Side-chain swaps in a nanobody against MgsR

The surface covered by this nanobody was a mostly helical patch of the bacterial regulatory protein MgsR. Leucines and methionines lay there among glutamines, asparagines and charged residues, so a binder had both greasy and polar groups to deal with.

Target sequence: MKFYGYKKCGTCRKAMKWLDEKNIAYDFIDITEQPPKQVELKKALAAGYQINDLFNKSGGQYRELNMKEQLPTMSPKEALKLLTGNGYLVKRPLCLDGANVTVGFNAVAYEETWG

Starting nanobody: QVQLQESGGGLVQAGGSLRLSCAASGYIFSIFFVGWYRQAPGKEREFVAGIFNVGVTGYADSVKGRFTISRDNAKNTVYLQMNSLKPEDTAVYYCAAHVIPDGDLYTYWGQGTQVTVSS

The two are predicted to dock like this:
């Protein structure tokens, strides 16, 4: 399993604790140094997430960049390009293993996907 | 530290055009977004247009199709081309640069340039 996360992210720590308690192995990738590739973000869309769900709406960057106003004016291709170039904008944690993908942390979704 | 200097404002008749410039200096390699904002007297500052480091652009609905943001990396300058200007576009226009040097967002503002559109 790939685990795209960020060391200062409380949600990421919750997700890692859940995985560790279940003895599920994962490779931690700092999302700010190595943003997800376009193909990986497309896997999240294929799993049923909307493009807007892939954006980190917490931590102030979303508000300070006026993303609520800007994002509707972007094509899906432009939004993906932005995410692959700017890991701080990507919602974390992003977990992938084959076709299985989770965006953010939700214990029910984690039990269904990784449990 | 980033310094921003706006220029290109002035008086123009409705239907006319202006081109604003935002020249950046200092630690410019850490800039990931440059935005234009405007503030009319007695109103809150509002977003106008922005450009990300990867070249993706965004616009407020009120200016979409009339304004175009672009960048000249050789001059470290962002431009706002304003066409089909209306009296309601009258405002002080500010550019802002957003940087994330250590994971924290920092915003640097220019001093502003006045745009006045006469009817």
């Amino acid at each position: 399993m790939k685990f795209y996360g960020y060391k200062k992210c409380g949600t990421c720590r919750k997700a890692m604790k859940w995985l560790d308690e279940k003895n599920i192995a994962y490779d931690f990738i700092d999302i700010t140094e190595q943003p997800p590739k376009q193909v990986e973000l497309k896997k999240a869309l294929a799993a049923g997430y909307q493009i807007n769900d892939l954006f980190n709406k917490s931590g102030g960057q979303y508000r300070e960049l006026n993303m609520k106003e800007q994002l509707p004016t972007m094509s899906p291709k432009e939004a993906l390009k932005l995410l692959t170039g700017n890991g701080y904008l990507v919602k974390r944690p992003l977990c992938l293993d084959g076709a299985n993908v989770t965006v953010g942390f939700n214990a029910v979704a984690y039990e269904e996907t990784w449990g | 530290q980033v310094q921003l200097q706006e220029s290109g404002g002035g008086l123009v008749q409705a239907g006319g055009s202006l081109r604003l410039s935002c020249a950046a200096s200092g630690y410019i390699f850490s800039i990931f977004f440059v935005g234009w904002y405007r503030q009319a007297p007695g109103k809150e500052r509002e977003f106008v247009a922005g450009i990300f480091n990867v070249g993706v652009t965004g616009y407020a609905d009120s200016v979409k199709g009339r304004f175009t943001i672009s960048r000249d990396n050789a001059k470290n300058t962002v431009y706002l081309q304003m066409n089909s200007l209306k009296p309601e576009d009258t405002a002080v226009y500010y550019c802002a640069a957003h940087v994330i040097p250590d994971g924290d967002l920092y915003t640097y503002w220019g001093q502003g340039t006045q745009v006045t559109v006469s009817s």

All structures were generated by a model, and the effects on binding were predicted from them, with nothing measured. Residues are numbered sequentially along each chain, without an antibody numbering scheme. Each candidate was a single swap in the best design so far, called the reference, and was compared with it. The starting nanobody, the first reference, could not be placed on MgsR with confidence.

The first candidate, F52->Y in CDR2, ranked lower than the start. The swap added a hydroxyl to the ring, but neither version had a reliable placement, so contacts could not explain the drop.

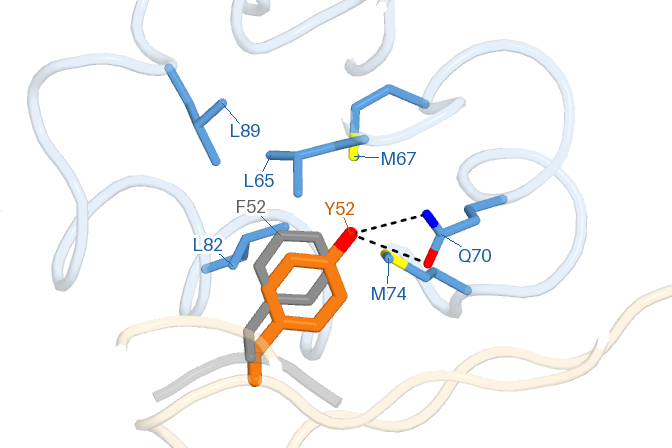
F52->Y, with the old side chain in gray, the new one in orange, and target L65, M67, Q70, M74, L82 and L89 in blue. In every panel, a dashed line is a polar contact in that particular model; the text counts only contacts that most of the models share.

V56->I, also in CDR2, came out behind in the prediction. Isoleucine kept valine's branching and added a carbon, and the binding mode stayed uncertain.

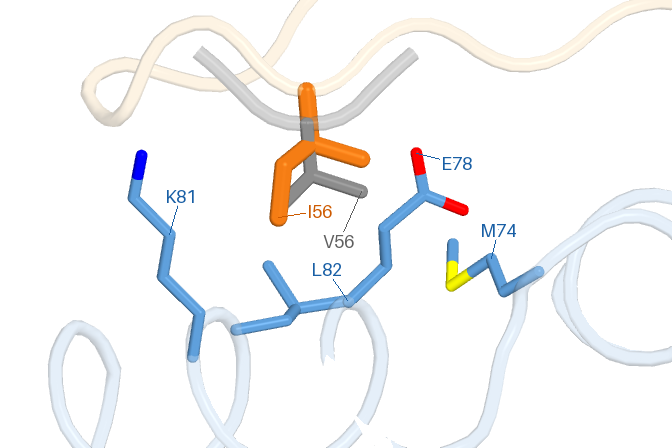
V56->I with target M74, E78, K81 and L82.

F52->K was predicted to diminish binding. A flexible, positively charged chain replaced the aromatic ring, again without a complex dependable enough to interpret.

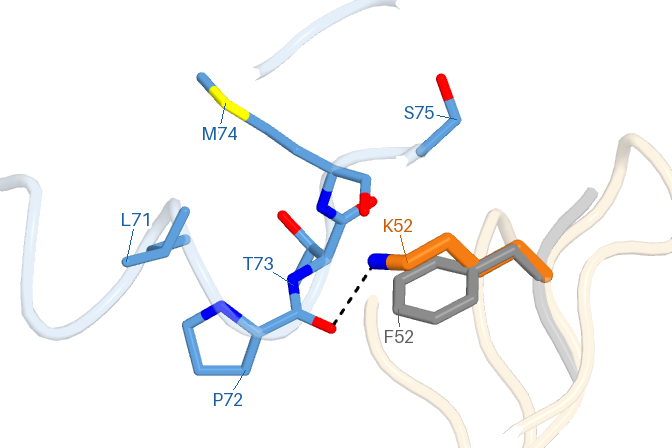
F52->K, with the old binder laid onto the new pose, and target L71, P72, T73, M74 and S75.

V56->L was inferior by the score. Moving the branch point outward settled the placement no better than isoleucine had, and the start remained the reference.

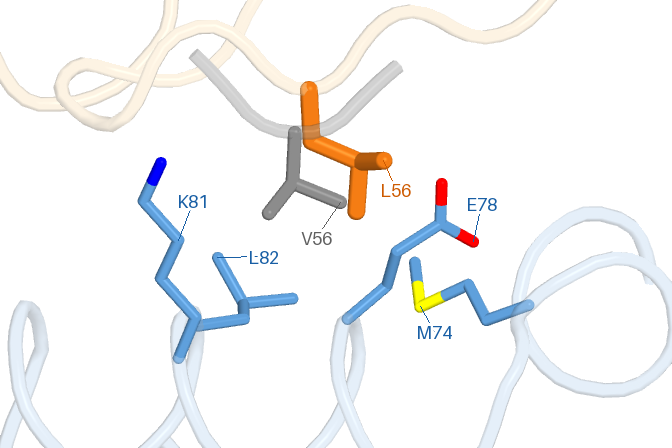
V56->L beside target M74, E78, K81 and L82.

F33->M in CDR1 was predicted to boost binding greatly. Where the phenylalanine version had no trustworthy placement, the nanobody now took a defined position, with M33 resting against target L65. A slender, flexible methionine could plausibly fit around that leucine where a rigid ring could not. This candidate became the reference.

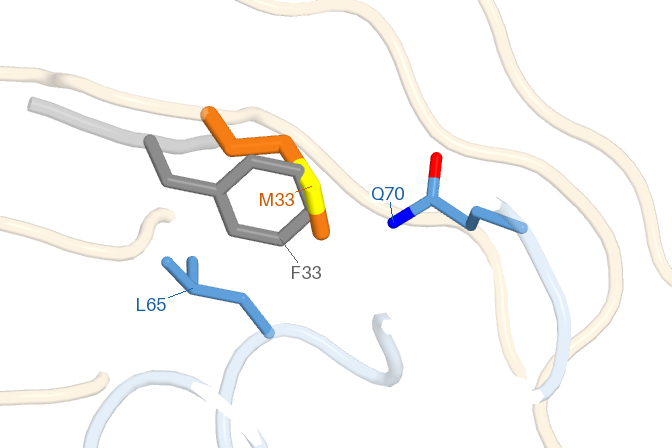
F33->M with target L65 and Q70.

M33->L ranked far lower. Leucine still lay against target L65, and binder N53 even gained a hydrogen bond to target N86, so the contacts alone did not account for the loss. With phenylalanine and leucine both well behind methionine, I would infer that this spot needed an unbranched, adaptable shape as well as hydrophobicity.

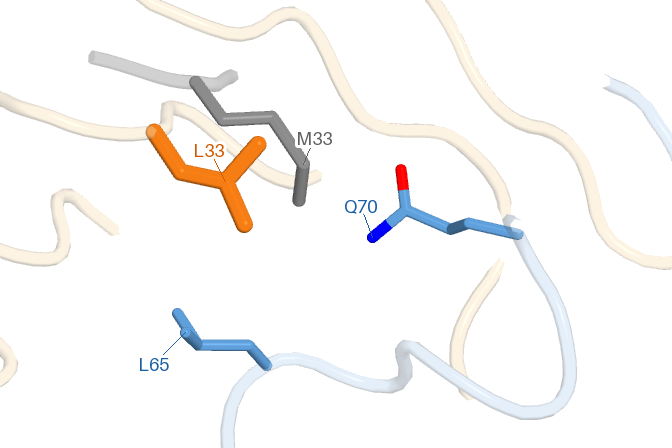
M33->L alongside target L65 and Q70.

In CDR3, L105->Y came out far behind in the prediction. Both side chains sat against target Q61, E64 and L65, but the backbone of binder G103 traded its hydrogen bond to target Q61 for one to target Y88. The larger ring may have nudged the loop into a less favorable position along the helix.

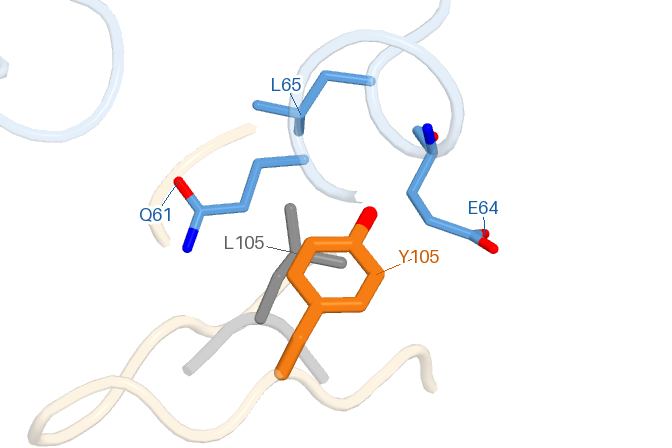
L105->Y with target Q61, E64 and L65.

F52->Y, now made in the M33 background, was much less likely to bind, by the model. In the reference, F52 nestled among target M67, Q70, M74 and L82, whereas the tyrosine version could no longer be placed confidently. That mostly nonpolar hollow probably suited a bare ring, since a buried hydroxyl needs both room and a partner to replace the water it gives up.

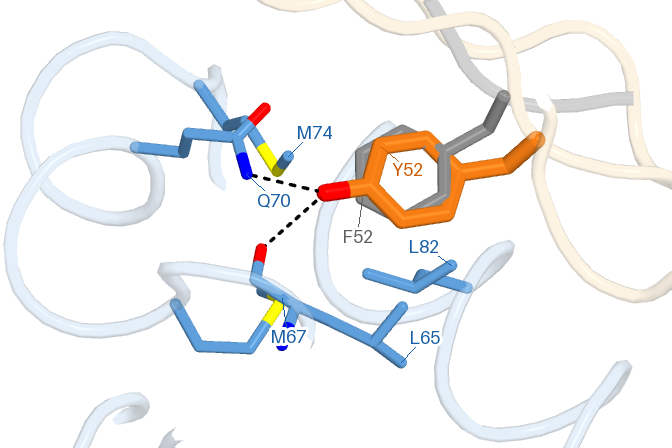
F52->Y amid target L65, M67, Q70, M74 and L82.

The CDR2 swap T57->I ranked lower. Threonine had only grazed target Q70, T73 and M74, and isoleucine stayed in similarly faint contact with Q70 and M74. The swap removed a hydroxyl without buying any real packing, though such marginal contacts gave little basis for an explanation.

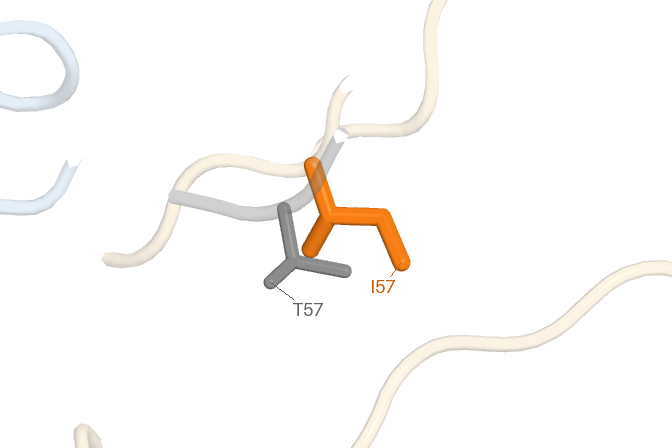
T57->I, with no target residue close enough to be drawn.

Next door, G58->S was predicted to diminish binding sharply. The glycine backbone had formed a hydrogen bond with target Q70, and with serine the whole placement became uncertain. Glycine permits close approaches and backbone angles that are difficult for other residues, and either property might have mattered here.

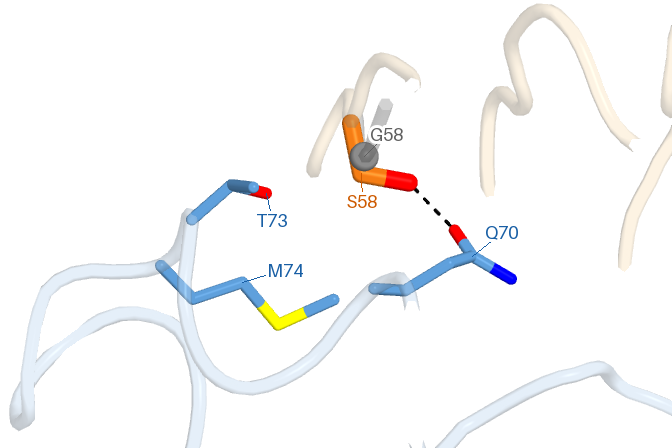
G58->S with target Q70, T73 and M74.

L105->K was far inferior by the score. Leucine had leaned on target Q61, E64 and L65, while lysine held no consistent contact, and the backbone hydrogen bond from binder G103 to target Q61 disappeared. One might have expected a salt bridge with target E64, but none persisted. Together with the tyrosine result, this suggested a preference for a medium-sized nonpolar side chain on this part of the helix.

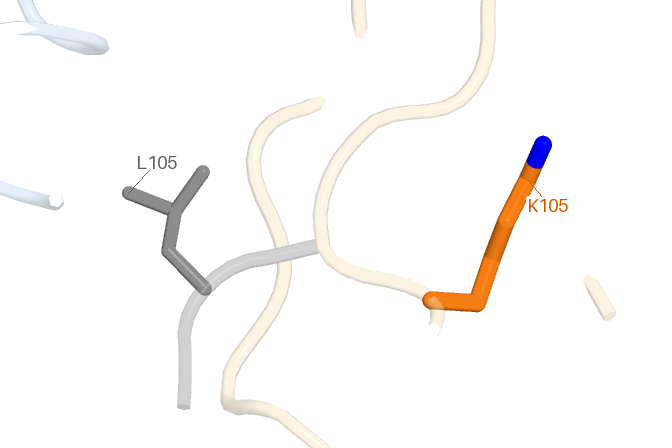
L105->K, with the old binder laid onto the new pose and no target residue near enough to draw.

D102->N in CDR3 came out ahead in the prediction. Aspartate and asparagine each just brushed target Y88, so no new contact explained the gain. Removing a negative charge while keeping nearly the same shape may have helped near a surface bearing several glutamates. N102 joined M33 in the reference.

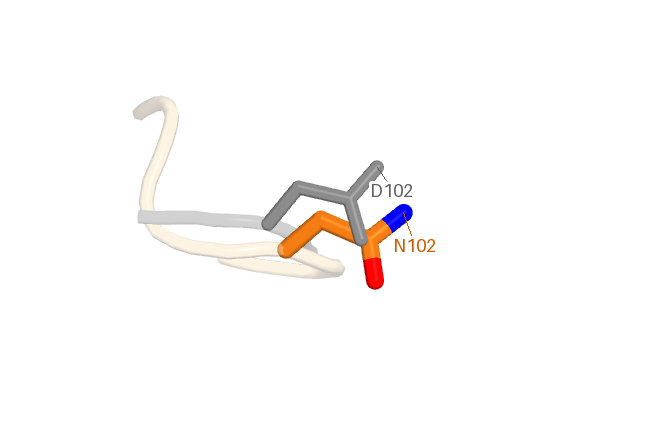
D102->N, with no target residue within drawing distance.

With F32->Y in CDR1, the nanobody ranked higher. Phenylalanine had contacted target L65, N86 and L89. Tyrosine gave up L89, kept the packing against L65 and N86, and added a hydrogen bond to N86. The same chemical change had been unfavorable at binder position 52, and the likely difference was that here the ring lay at a polar edge with a suitable partner in reach. Y32 was carried forward.

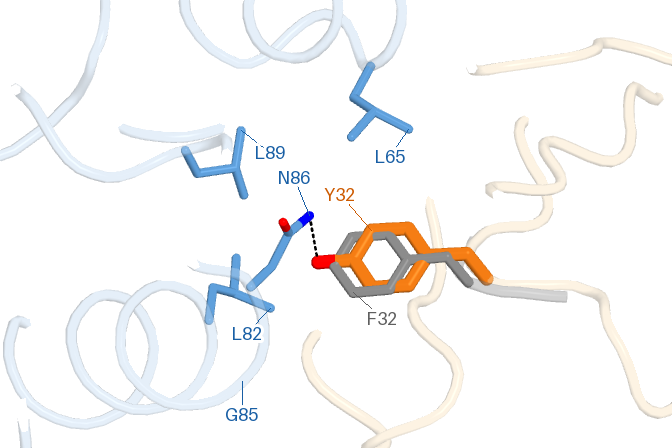
F32->Y with target L65, L82, G85, N86 and L89.

G58->S, repeated on this updated reference, came out far behind in the prediction. Here glycine only skimmed target Q70, T73 and M74, whereas serine pressed against Q70 and hydrogen bonded to it. Elsewhere, however, binder Y32 lost its hydrogen bond to target N86, and binder Y37 stopped packing against target N66. The local gain seemed to come at the price of how the rest of the nanobody sat.

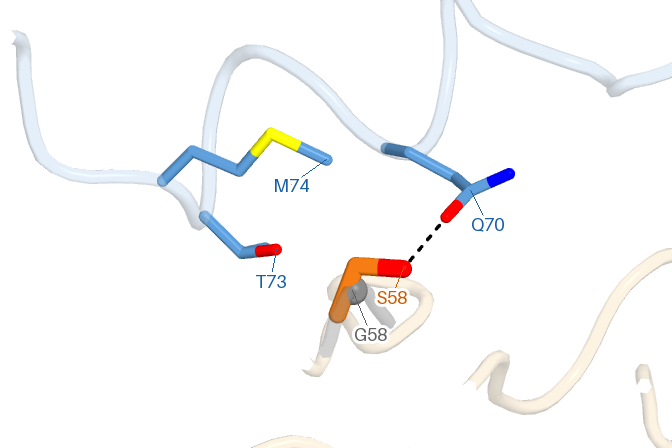
G58->S in the updated reference, beside target Q70, T73 and M74.

Y32->L made the nanobody less likely to bind, by the model. Leucine preserved the packing against target L65 and N86, but its side chain could not hydrogen bond. Other contacts shifted too: binder N53 gained a hydrogen bond to target N86, binder V54 picked up target L82, binder V56 moved from target L82 to K81, and binder Y37 lost its packing against target N66. The new contacts apparently did not make up for the lost ones.

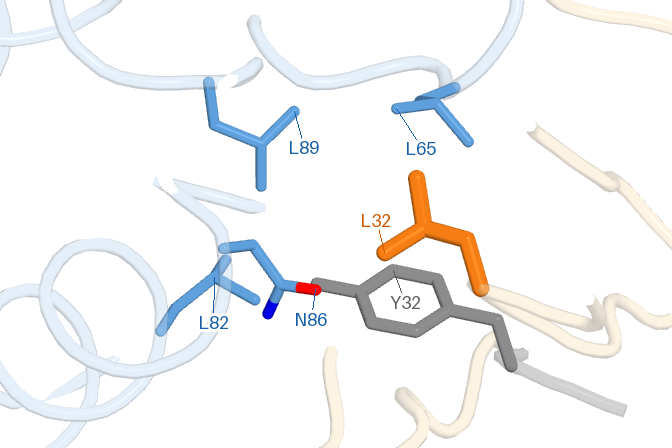
Y32->L with target L65, L82, N86 and L89.

G58->A ranked far lower. Alanine turned glycine's glancing contact with target Q70 into real packing, but, as with serine, binder Y32 lost its hydrogen bond to target N86 and binder Y37 its packing against target N66. Since a methyl group was enough to do this, the trouble was probably having a side chain there at all.

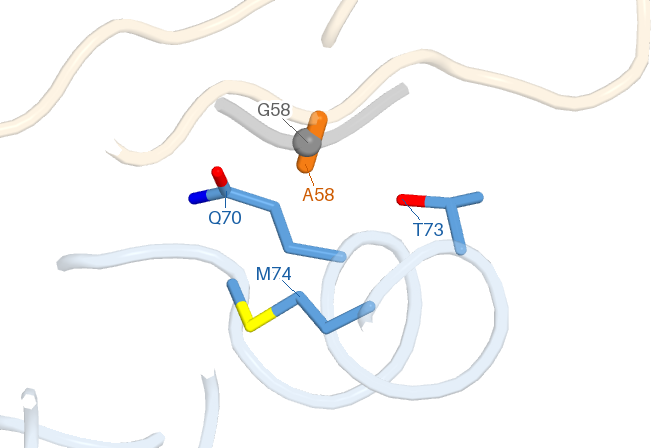
G58->A next to target Q70, T73 and M74.

Y32->N was inferior by the score. Asparagine made only slight contact with target N86, keeping neither tyrosine's hydrogen bond to it nor the packing against target L65. Read with the phenylalanine and leucine variants, this suggested that tyrosine's advantage was combining nonpolar surface with a polar group at the necessary reach.

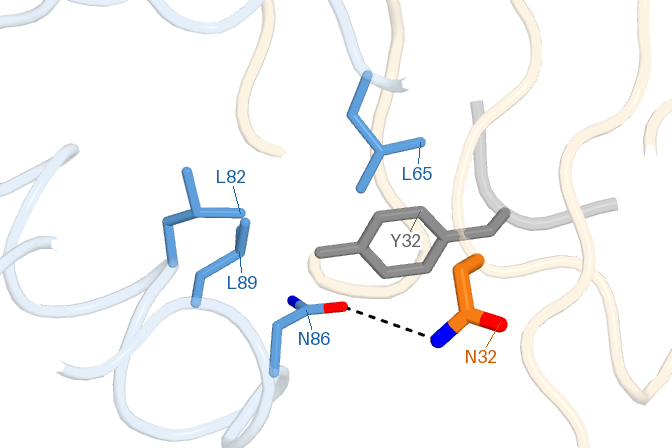
Y32->N with target L65, L82, N86 and L89.

V54->I in CDR2 came out about level in the prediction. Valine had lain against target K81 and made a backbone hydrogen bond to it, while isoleucine touched both K81 and L82 of the target without that bond. The extra packing may have roughly offset the missing bond, and the reference kept V54.

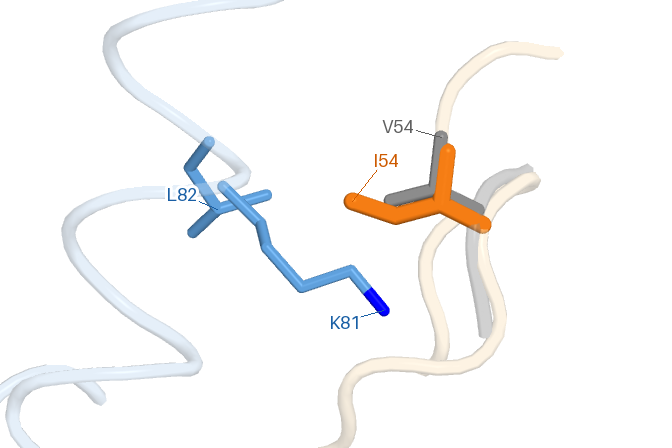
V54->I beside target K81 and L82.

I28->T in CDR1 left predicted binding essentially unchanged. Neither residue kept up any contact with MgsR, which fitted the indifference to a nonpolar or polar side chain. The swap was not carried forward.

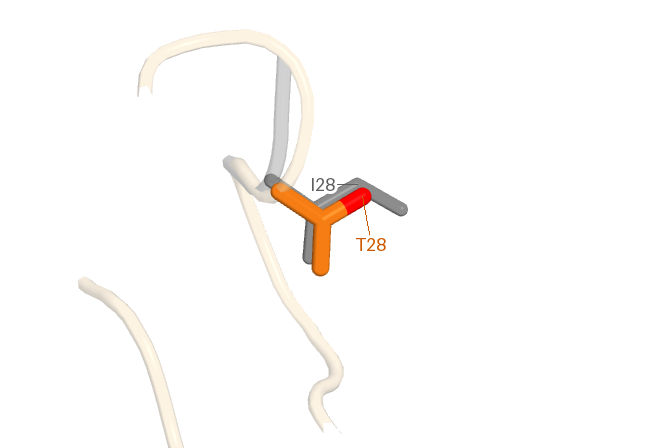
I28->T, with no target residue near enough to be shown.

The best design overall combined F33->M, D102->N and F32->Y. It ranked far higher than the start and had a confidently predicted interface.

Final nanobody: QVQLQESGGGLVQAGGSLRLSCAASGYIFSIYMVGWYRQAPGKEREFVAGIFNVGVTGYADSVKGRFTISRDNAKNTVYLQMNSLKPEDTAVYYCAAHVIPNGDLYTYWGQGTQVTVSS

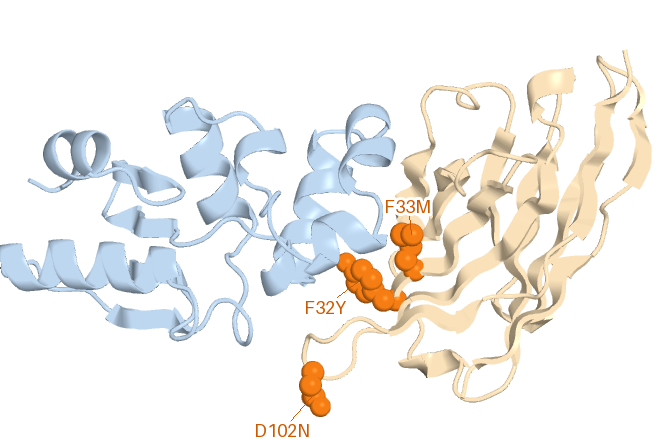
The whole final complex, with MgsR in pale blue, the nanobody in pale orange, and the side chains that differ from the start as orange spheres.

For this surface, the predictions favored closely fitted nonpolar packing in two areas, with hydrogen bonds around them. One area centered on target L65, which was covered by binder Y32, M33, H98 and L105. The preferred side chains were a flexible methionine at 33, a compact leucine at 105, and at 32 a tyrosine that could pack while hydrogen bonding to target N86. The other area lay around target M67, M74 and L82, where the nanobody did best with a plain phenylalanine at 52. Binder V56 sat against target M74, E78 and L82, and its larger replacements ranked lower, though they were tried only before the placement was confident.

Several supporting contacts were never varied directly. In the nanobody framework, Y37 hydrogen bonded to target N66, F47 rested on target N66, E69 and Q70, and K64 lay against target T73. Binder I100 contacted target Q61, and the backbones of binder Y59 and G103 hydrogen bonded to target T73 and Q61, respectively.

Elsewhere on the nanobody, the predictions favored glycine at 58, threonine over isoleucine at 57 and neutral asparagine over aspartate at 102, while 28 and 54 tolerated the swaps tried. They weighed most heavily against even a small side chain at 58, a hydroxyl on the ring at 52, phenylalanine or leucine at 33, and tyrosine or lysine at 105. They also gave no reason to chase an extra local contact if it disturbed the rest of the interface.